# Substitutions in an antibody Fv against a polyketide cyclase family protein

The target was a polyketide cyclase/dehydrase/lipid transport protein from Alteromonadales, possibly a single domain of it. The site consisted of several loops with adjoining strands and a short stretch of helix.

Target sequence: MEFSIVSSISNNSLRFSSLEPEYVTVDLSGVVSASVRVCTYTDENGISNWLNKLASFSKPWKSVIEWQSLESQFSISATCSSLGEVRLSFQLSDMHGHPEEWHVTSSILTDFGQLPVLAKQAERFFNHART

Starting Fv: VH: QVQLQESGPGLVAPSQSLSITCTVSGFSLTRYSVNWVRQPPGKGLEWLGMIKPNGSKIYNSALKSRLSISKDNSKSQVFLKMNSLHTDDTARYYCARSDSSVIVYWGQGTTVTVSS VL: DIVLTQSPASLSASVGETVTITCRASGNIREFLAWYQQKQGKSPQLLVYYADDLEDGVPSRFSGSGSGTQYSLKINSLQPDDFGSYYCQHFLNTSTFGGGTKLEIK

Computed backbone of the complex, before any changes:
Amino acid sequence: MEFSIVSSISNNSLRFSSLEPEYVTVDLSGVVSASVRVCTYTDENGISNWLNKLASFSKPWKSVIEWQSLESQFSISATCSSLGEVRLSFQLSDMHGHPEEWHVTSSILTDFGQLPVLAKQAERFFNHART
Amino acid sequence: QVQLQESGPGLVAPSQSLSITCTVSGFSLTRYSVNWVRQPPGKGLEWLGMIKPNGSKIYNSALKSRLSISKDNSKSQVFLKMNSLHTDDTARYYCARSDSSVIVYWGQGTTVTVSS
Amino acid sequence: DIVLTQSPASLSASVGETVTITCRASGNIREFLAWYQQKQGKSPQLLVYYADDLEDGVPSRFSGSGSGTQYSLKINSLQPDDFGSYYCQHFLNTSTFGGGTKLEIK
């Protein structure tokens, strides 16, 4: 079981998989590849709720809408242009406090019209895998 | 400055294939989708399809069996091919850039006449 | 597939009048609707997107409205430059144009 956000302009993607009670694996794929196990403790449906919020707008919004994991392995924000270009800006990071600590910052574009589909897919992943 | 310019054959015989080239400037085909739209003389606009930056394509379902859209990112060119032409395919053919599915920039169009 | 029905198909009006053109969708299109103007011999130009958002450079006498399946373009105080054809378009995933409305000088 997995959920993916695929770029509208490239083959770049964010993939969510291996759901556990307090963890989810997040993979960036495409030109850059990175993988991190993200702690979702205190907000296990946070990613799904964040997508549902994005999908609730009837027209492109003007604010920055964010979510961040407890241990900061994953943070993501969404902005939307007046024409409906959605920019998902995110950071993956791991090994905090270790000499080999790493950070990857990138963006994936999607379309305002795709948000309801993405939100539904995320809801199925986060709810189904926890049955 | 965003520009799109269509170049086509002008006159084509029935049953043959139509090939039109859209040359773009002022933007990258790896960033924006390009649409094809046609307009028969004195008639309305008909969307034919589009090619997305990642190369995926969506076609008008009524014409899908006869249409092919492709591109060459390095040459800044988008191609429309239509097979099995009928005289009803006589039209002005436009290429147009969309910003997140909203068509904003249009070429001037090229007229294709299908006649024996 | 969504079908867009524009009305009227043609309309005669005088400079200074206010006109309204309508676009009805065969199903709920969630305000994914744009309006285009096409002057004779020219390419279409975007006027309105997301039902009521005016494109930069379009005069404020143009306005769009509607939701669900019913949409309208209103032109206040017609100018000579406003005569031509108008098209609505649905733009979610695939695209569909309405049949057009020809606006002529009376």
């Amino acid at each position: 079981m997995e959920f993916s956000i695929v770029s509208s302009i490239s083959n770049n993607s964010l993939r969510f998989s291996s759901l556990e009670p307090e963890y989810v694996t997040v993979d960036l794929s495409g030109v850059v590849s990175a993988s991190v196990r993200v702690c979702t403790y205190t907000d296990e449906n946070g990613i799904s709720n964040w997508l549902n919020k994005l999908a609730s707008f009837s027209k492109p919004w003007k604010s920055v809408i964010e979510w961040q994991s407890l241990e900061s392995q994953f943070s993501i924000s969404a902005t939307c242009s007046s024409l409906g270009e959605v920019r998902l800006s995110f950071q993956l990071s791991d090994m905090h406090g270790h000499p080999e600590e790493w950070h990857v910052t990138s963006s994936i574009l999607t379309d305002f019209g795709q948000l309801p589909v993405l939100a539904k897919q995320a809801e199925r992943f986060f709810n189904h895998a926890r049955t | 400055q965003v520009q799109l310019q269509e170049s086509g054959p002008g006159l084509v015989a029935p049953s043959q294939s139509l090939s039109i080239t859209c040359t773009v400037s002022g933007f990258s085909l790896t960033r924006y989708s390009v649409n094809w739209v046609r307009q028969p003389p004195g008639k309305g606009l008909e969307w034919l399809g589009m090619i997305k930056p990642n190369g995926s394509k969506i076609y008008n379902s009524a014409l899908k069996s006869r249409l092919s859209i492709s591109k060459d990112n390095s040459k800044s060119q988008v191609f429309l091919k239509m097979n099995s032409l009928h005289t009803d395919d006589t039209a002005r053919y436009y290429c147009a850039r969309s910003d997140s599915s909203v068509i904003v920039y249009w070429g001037q169009g090229t007229t294709v006449t299908v006649s024996s | 597939d969504i079908v867009l029905t524009q009305s009227p198909a043609s309309l005669s009006a005088s400079v200074g009048e206010t006109v309204t053109i309508t676009c009805r969708a065969s199903g709920n299109i969630r305000e994914f609707l744009a309006w285009y103007q096409q002057k004779q011999g020219k390419s279409p130009q975007l006027l309105v997107y997301y039902a009521d958002d005016l494109e930069d450079g379009v005069p404020s006498r143009f306005s769009g409205s509607g939701s669900g399946t019913q949409y309208s373009l209103k032109i206040n105080s017609l100018q000579p430059d406003d005569f031509g054809s108008y098209y609505c378009q649905h733009f979610l995933n695939t695209s569909t144009f309405g049949g057009g409305t020809k606006l002529e000088i009376k």

All structures and outcomes here came from computational prediction, and real binding may differ. Binder residues carry HC (heavy chain) or LC (light chain), numbered sequentially along each chain, and unprefixed residues belong to the target. Each variant was compared with the parent sequence, the best design up to that point.

At the start, HC CDR3 lay against Leu83, Gly84, Glu85 and Asp111, and HC CDR2 touched Ile9. LC CDR2 covered Lys59 and Pro60, while LC CDR1 and CDR3 met the helix at Phe112 to Gln114.

## HC S100P + LC D53R

Predicted affinity rose with HC S100P + LC D53R. In CDR3, HC Ser100 had hydrogen-bonded to Asp111 and the Gly84 backbone. Proline gave up those bonds but packed against Gly84, Glu85 and Asp111, and may have stiffened the loop. In CDR2, LC Arg53 traded the aspartate's salt bridge with Lys59 for packing on Lys59 and Pro60 and hydrogen bonds to the Pro60 and Ser82 backbones. HC Asn54 also gained backbone bonds to Ser7 and Ser8. Neither substitution could be credited alone, and both were carried forward.

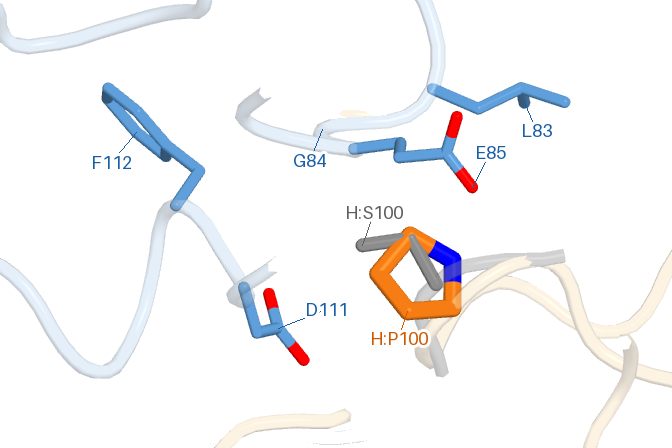
HC S100P beside Leu83, Gly84, Glu85 and Asp111, with the old side chain gray, the new one orange and target residues blue. Throughout, dashed lines are the polar contacts of just the one model drawn; the discussion ignores those that don't recur across predictions.

## HC D99N + LC R53D

HC D99N + LC R53D reduced predicted binding. Asparagine removed a negative charge near Glu85, but only grazed Leu83, where HC Asp99 had packed. LC Asp53 recovered the Lys59 salt bridge at the cost of arginine's backbone bonds. LC Glu31 lost its own bridge to Lys59, LC Leu92 left Gly113, and HC Arg31 came near the like-charged Arg87. These costs apparently outweighed the gains, so the parent sequence stayed.

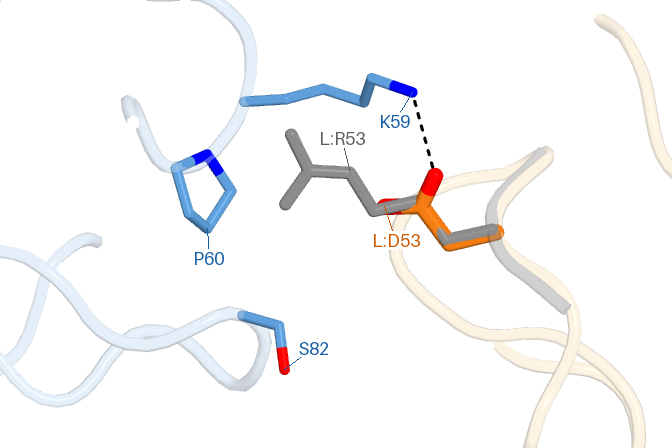
LC R53D beside Lys59, Pro60 and Ser82.

## HC N54K + HC D99N

With HC N54K + HC D99N, predicted affinity fell sharply. The Fv adopted a different pose, in which HC Asn99 hydrogen-bonded to Glu22, away from the original site. HC Lys54 made no stable contact, whereas the asparagine had rested along Ser8, Ile9 and Ser10. The contacts did not reveal why the Fv moved, and the variant was dropped.

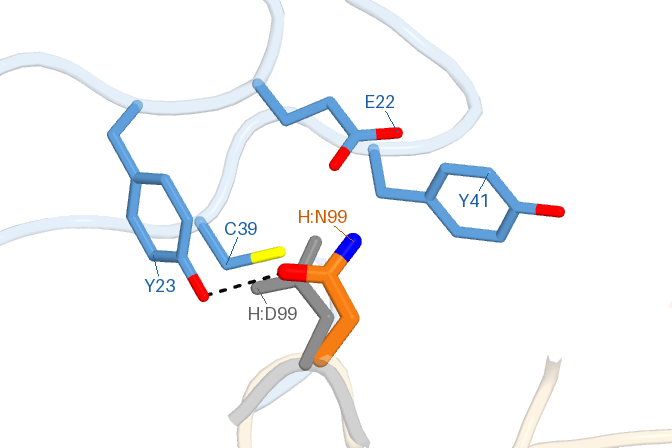
HC D99N near Glu22, Tyr23, Cys39 and Tyr41, with the old binder superimposed on the new pose.

## HC P100S + LC E31D + LC R53D

The predicted effect of HC P100S + LC E31D + LC R53D was strongly negative. The two reversions restored the starting contacts of HC Ser100 with Gly84 and Asp111 and of LC Asp53 with Lys59. In CDR1, LC Asp31, a carbon shorter than glutamate, lost the Lys59 salt bridge and merely brushed Ser58. HC Ser101 also lost its bond to Asp111. Undoing the earlier gain probably explained part of the decline, and nothing was kept.

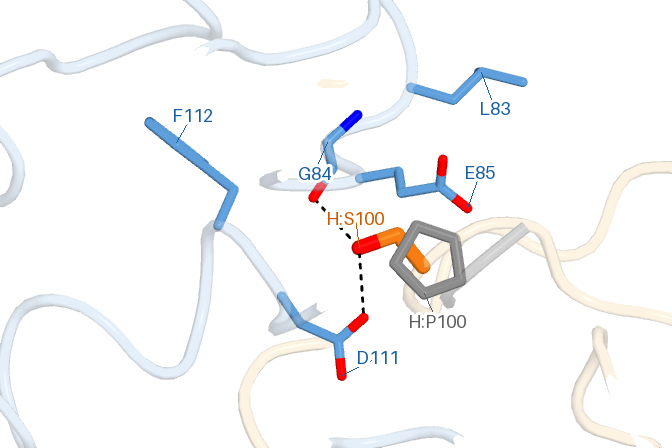
HC P100S beside Leu83, Gly84, Glu85 and Asp111.

## HC P100L + LC R53Y

Predicted binding was greatly reduced by HC P100L + LC R53Y. The variant could not be placed reliably on the target, so its contacts were unknown. Leucine may have fitted poorly where proline lay against Gly84, and tyrosine may not have replaced arginine's backbone bonds. The parent sequence was retained.

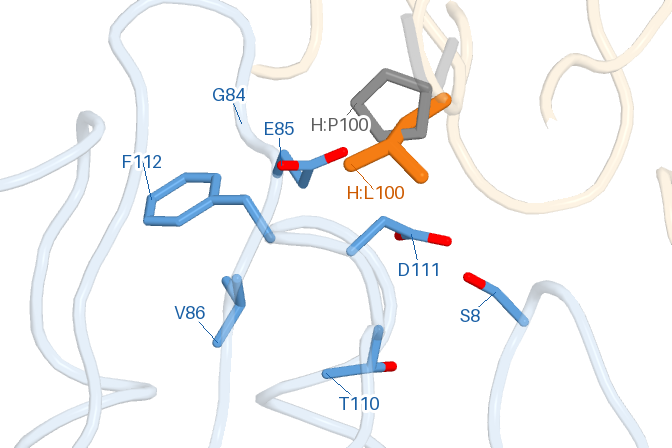
HC P100L near Gly84, Glu85, Val86, Asp111 and Phe112.

## HC K52D + HC P100F + LC E31G

HC K52D + HC P100F + LC E31G caused a large fall in predicted affinity. HC Phe100 reached Leu109 and Thr110 but left Gly84, and LC Tyr50 lost its bond to the Leu83 backbone, suggesting that the bulky ring disturbed the central fit. LC Gly31 had no side chain to pair with Lys59, and HC Asp52 lost the lysine's marginal contact with Ser8. All three were discarded.

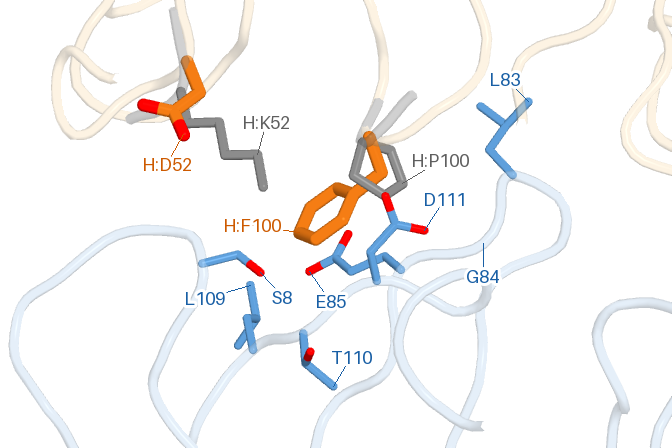
HC P100F and HC K52D with Ser8, Gly84, Glu85, Leu109, Thr110 and Asp111.

## HC P100H + HC V102M + LC F32N

For HC P100H + HC V102M + LC F32N, the predicted effect was strongly negative, and no dependable pose emerged. Three packing contacts were altered together: HC Pro100 on Gly84, HC Val102 on Leu83, and LC Phe32 on Phe112 and Gly113. Larger CDR3 side chains or the loss of the aromatic ring could have been responsible. The variant was set aside.

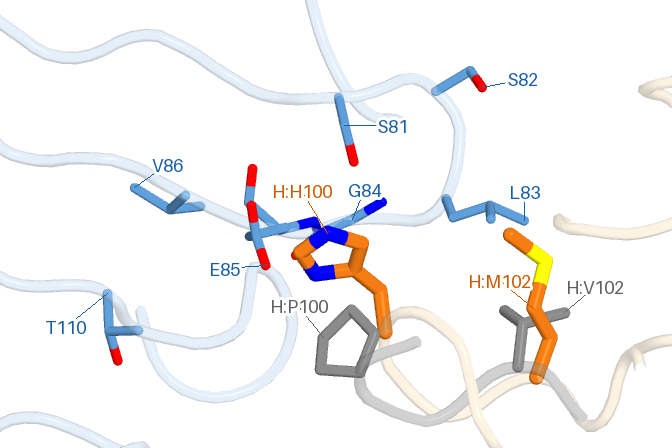
HC P100H and HC V102M near Ser82, Leu83, Gly84 and Glu85, with the variant superimposed on the earlier pose.

## HC R31K + LC Y50K + LC L92N

Predicted affinity dropped steeply with HC R31K + LC Y50K + LC L92N, and the binding position was again uncertain. LC Tyr50 had packed against Lys59, Pro60, Leu83, Gly84 and Phe112. Lysine lacked its flat ring and would have brought positive charge near Lys59, a plausible cause. However, the side chains that paired with Glu85 (HC Arg31) and touched Gly113 (LC Leu92) changed too. None was adopted.

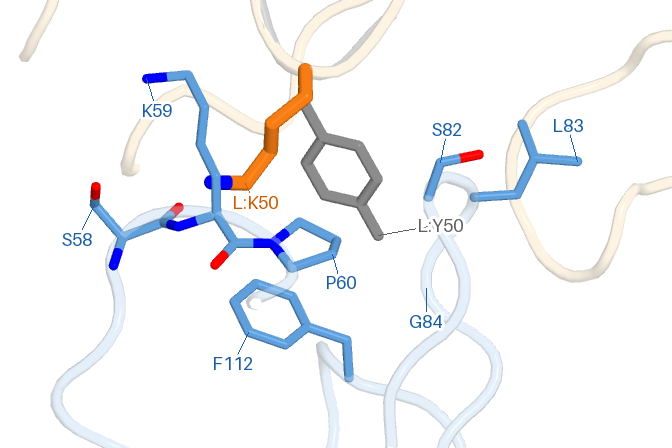
LC Y50K near Lys59, Pro60, Leu83, Gly84 and Phe112, with the variant superimposed on the earlier pose.

## HC N54K + HC D99N + LC R53D

Predicted binding was improved by HC N54K + HC D99N + LC R53D. HC Lys54 kept the packing along Ser8 to Ser10 and hydrogen-bonded to the Ser7 and Ser10 backbones, where asparagine had bonded to Ser7 and Ser8. HC Asn99 only skimmed Leu83 and Glu85, and LC Asp53 bridged to Lys59 while LC Glu31 no longer did.

This variant differed from HC D99N + LC R53D only by the lysine, which isolated its benefit in this background, perhaps through its longer reach to backbone carbonyls. Yet with LC Arg53 present, the same HC pair had moved off the site, so the benefit depended on context. This became the parent sequence.

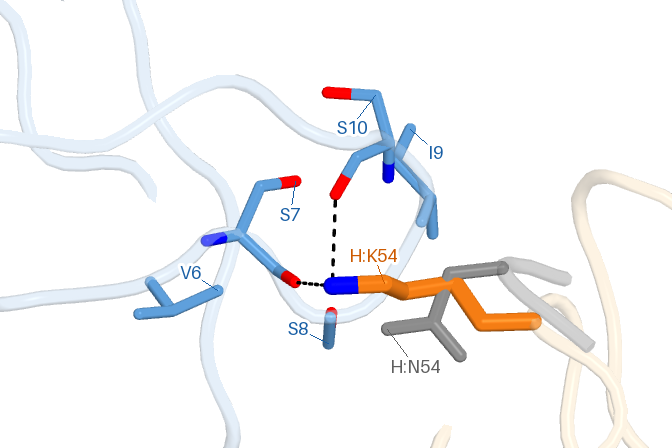
HC N54K along Val6, Ser7, Ser8, Ile9 and Ser10.

## LC R30M + LC E31T + LC Y49H

LC R30M + LC E31T + LC Y49H had a positive predicted effect. LC Glu31 had by now only brushed Ser58, whereas threonine hydrogen-bonded to its backbone. In the framework, LC His49 preserved the tyrosine's packing on Ser82 and Leu83 and added a bond to the Ser82 backbone. LC Met30, like the arginine before it, was peripheral. The new backbone bonds from compact polar side chains were the likeliest explanation, and all three substitutions were carried forward.

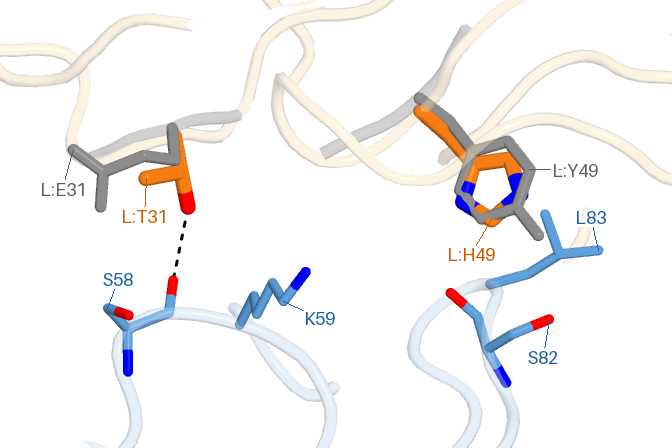
LC Y49H and LC E31T beside Ser58, Lys59, Ser82 and Leu83.

## HC T30Y + HC K54S + LC F32W

Predicted affinity fell markedly with HC T30Y + HC K54S + LC F32W. HC Ser54 only grazed Ser8, apparently too short to reproduce the lysine's bonds and packing. The larger aromatics added no partners: HC Tyr30 remained marginal at Ile9, and LC Trp32 covered Phe112 and Gly113 as phenylalanine had. The parent sequence stood.

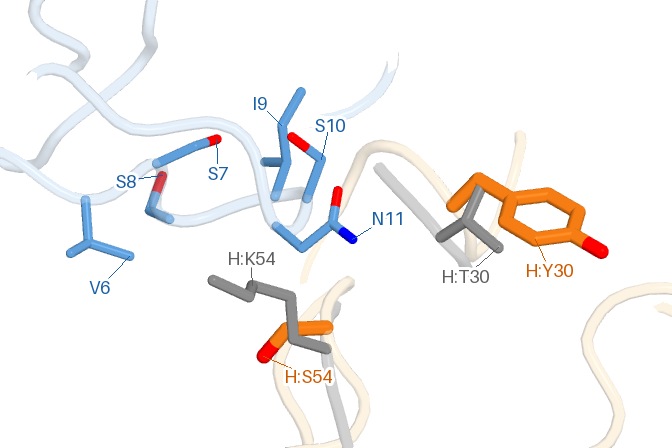
HC K54S and HC T30Y beside the target segment from Val6 to Asn11.

## HC R31K + LC D53T + LC N93S

HC R31K + LC D53T + LC N93S lowered predicted affinity. Each removed a polar interaction. HC Lys31 kept its charge but lost the Glu85 salt bridge, suggesting that arginine's reach and geometry mattered. Neutral LC Thr53 could not pair with Lys59, and the shorter LC Ser93 lost the hydrogen bond to Gln114. Their individual costs were unresolved, and none was kept.

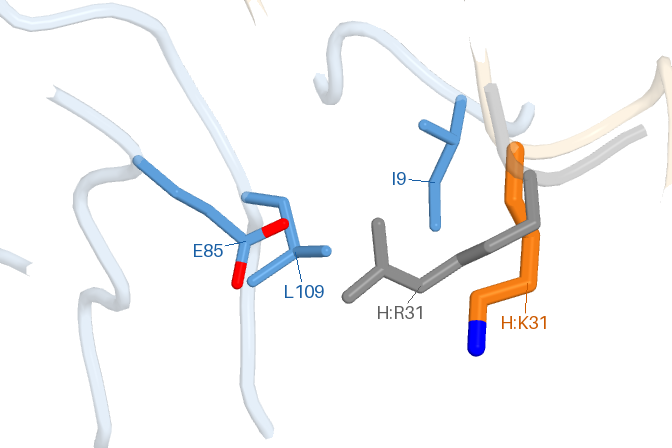
HC R31K with Ile9, Glu85 and Leu109.

## HC V102Y + LC T31M

A large reduction in predicted binding followed HC V102Y + LC T31M. LC Met31 had no hydroxyl to maintain the Ser58 bond. HC Tyr102 still packed on Leu83, but its bulk seemed to rearrange the neighbors: HC Asn99 and HC Pro100 gained contact with Leu83 while HC Val104 lost it. HC Ser101 also lost its Asp111 bond, and LC His49 its packing on Ser82. The variant was dropped.

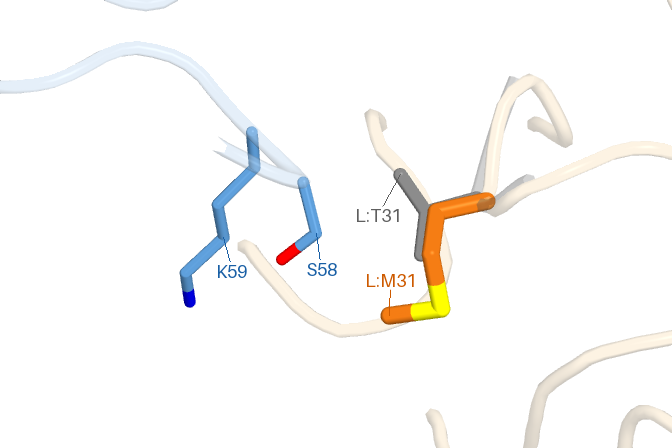
LC T31M beside Ser58 and Lys59.

## HC K54E + LC Y50S + LC N93Y

The predicted effect of HC K54E + LC Y50S + LC N93Y was strongly negative. The Fv shifted pose, leaving LC Ser50 faintly touching Leu70 and LC Tyr93 on Gly97, His98 and Pro99 instead of Gln114. HC Glu54, unable to donate side-chain hydrogen bonds as lysine had, found no steady partner. Losing this anchor along with the broad LC Tyr50 contact probably destabilized the original pose. The parent sequence was unchanged.

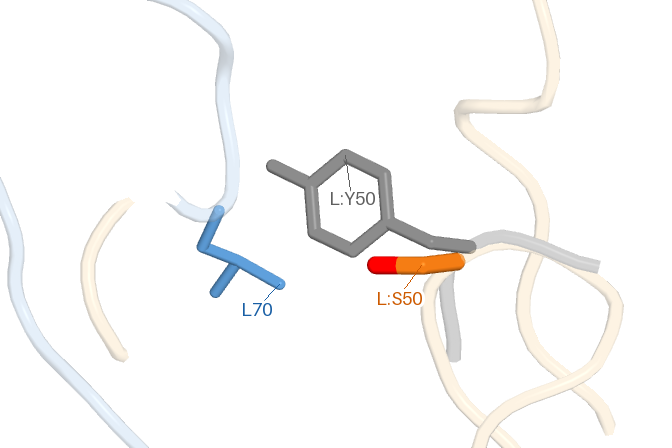
LC Y50S near Leu70, with the old binder superimposed on the new pose.

## HC P53Y + HC K54S

With HC P53Y + HC K54S, predicted binding was much reduced. HC Tyr53 packed on Ser8 rather than on Ile9, the proline's partner, and HC Ser54 had no lasting contact. As with the earlier serine at this position, CDR2 appeared to lose its hold on the loop. Both substitutions were discarded.

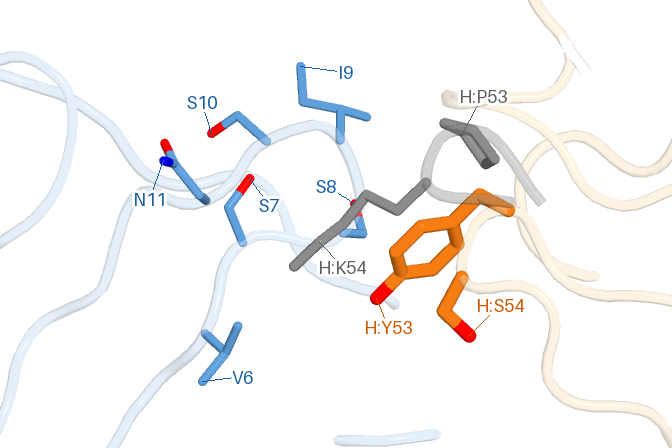
HC K54S and HC P53Y beside the target segment from Val6 to Asn11.

## HC P100V + LC F32N

Predicted affinity fell substantially for HC P100V + LC F32N. HC Val100 retained Glu85 and Asp111 but lost Gly84, and the small, polar LC Asn32 no longer covered Phe112 and Gly113. HC Asn99 gained packing on Leu83, but HC Ser101 and LC Tyr50 lost hydrogen bonds and LC Leu92 left Gly113. The fit seemed to loosen across both chains, and the variant was not kept.

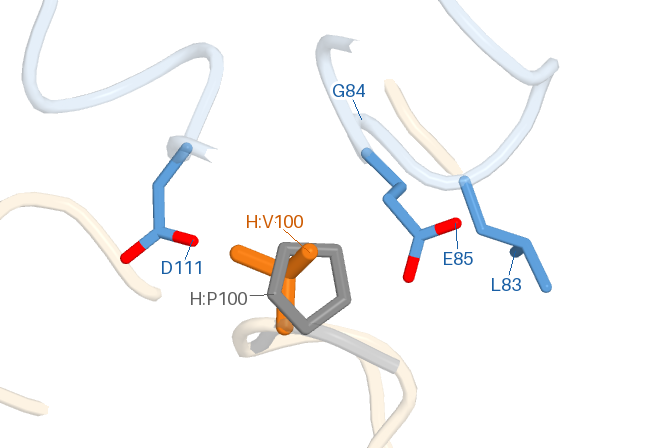
HC P100V beside Leu83, Gly84, Glu85 and Asp111.

## HC K54Q + HC V102I

HC K54Q + HC V102I reduced predicted binding. HC Gln54 bonded to the Ser8 backbone and packed on Ile9, but lacked the lysine's bonds to Ser7 and Ser10. HC Ile102 packed on Leu83 as valine had. The contacts pointed to the glutamine, although a cost from isoleucine could not be excluded. The parent sequence was retained.

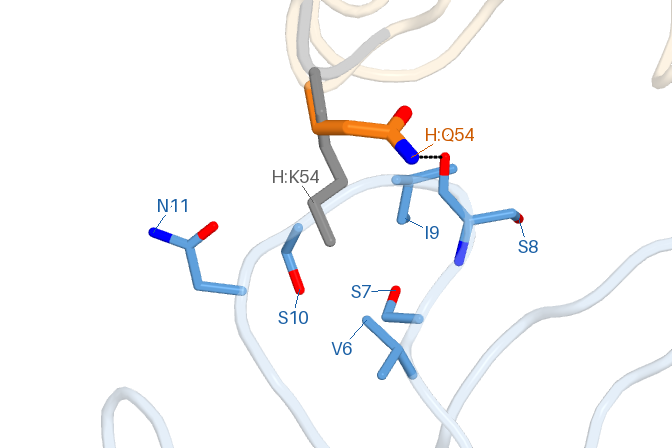
HC K54Q along Ser7, Ser8, Ile9 and Ser10.

## The resulting design

The best design carried HC N54K + HC D99N + HC S100P + LC R30M + LC E31T + LC Y49H, with LC Asp53 restored. Its predicted binding was greatly improved over the start, and its interface was modelled with confidence.

Final Fv: VH: QVQLQESGPGLVAPSQSLSITCTVSGFSLTRYSVNWVRQPPGKGLEWLGMIKPKGSKIYNSALKSRLSISKDNSKSQVFLKMNSLHTDDTARYYCARSNPSVIVYWGQGTTVTVSS VL: DIVLTQSPASLSASVGETVTITCRASGNIMTFLAWYQQKQGKSPQLLVHYADDLEDGVPSRFSGSGSGTQYSLKINSLQPDDFGSYYCQHFLNTSTFGGGTKLEIK

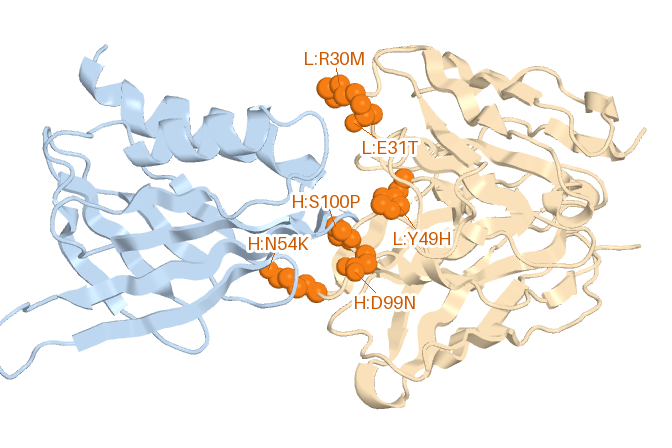
The whole final complex, with the target pale blue, the binder pale orange and side chains that differ from the start as orange spheres.

## What the predictions favored at this site

At the center, the predictions favored compact side chains: HC Pro100 against Gly84, HC Val102 and HC Val104 on Leu83, and HC Ser101 bonding to Asp111. Aromatic rings covered the neighboring surface, with LC Tyr50 spanning Pro60, Leu83 and Phe112, and LC Phe32 on Phe112 and Gly113 beside LC Leu92.

Exposed target backbone suited hydrogen-bonding side chains of matching reach: long HC Lys54 at Ser7 and Ser10, next to HC Pro53 on Ile9, and shorter LC Thr31 at Ser58 and LC His49 at Ser82. HC Arg31 paired with Glu85, LC Asp52 and LC Asp53 with Lys59, and LC Asn93 bonded to Gln114.

The predictions disfavored variants with larger residues at HC 100 or HC 102, non-aromatic residues at LC 32 or LC 50, or serine, glutamate or glutamine in place of HC Lys54. Every variant combined substitutions, so these preferences were inferences, and HC 54 and LC 53 showed that a residue's predicted value could depend on the other chain.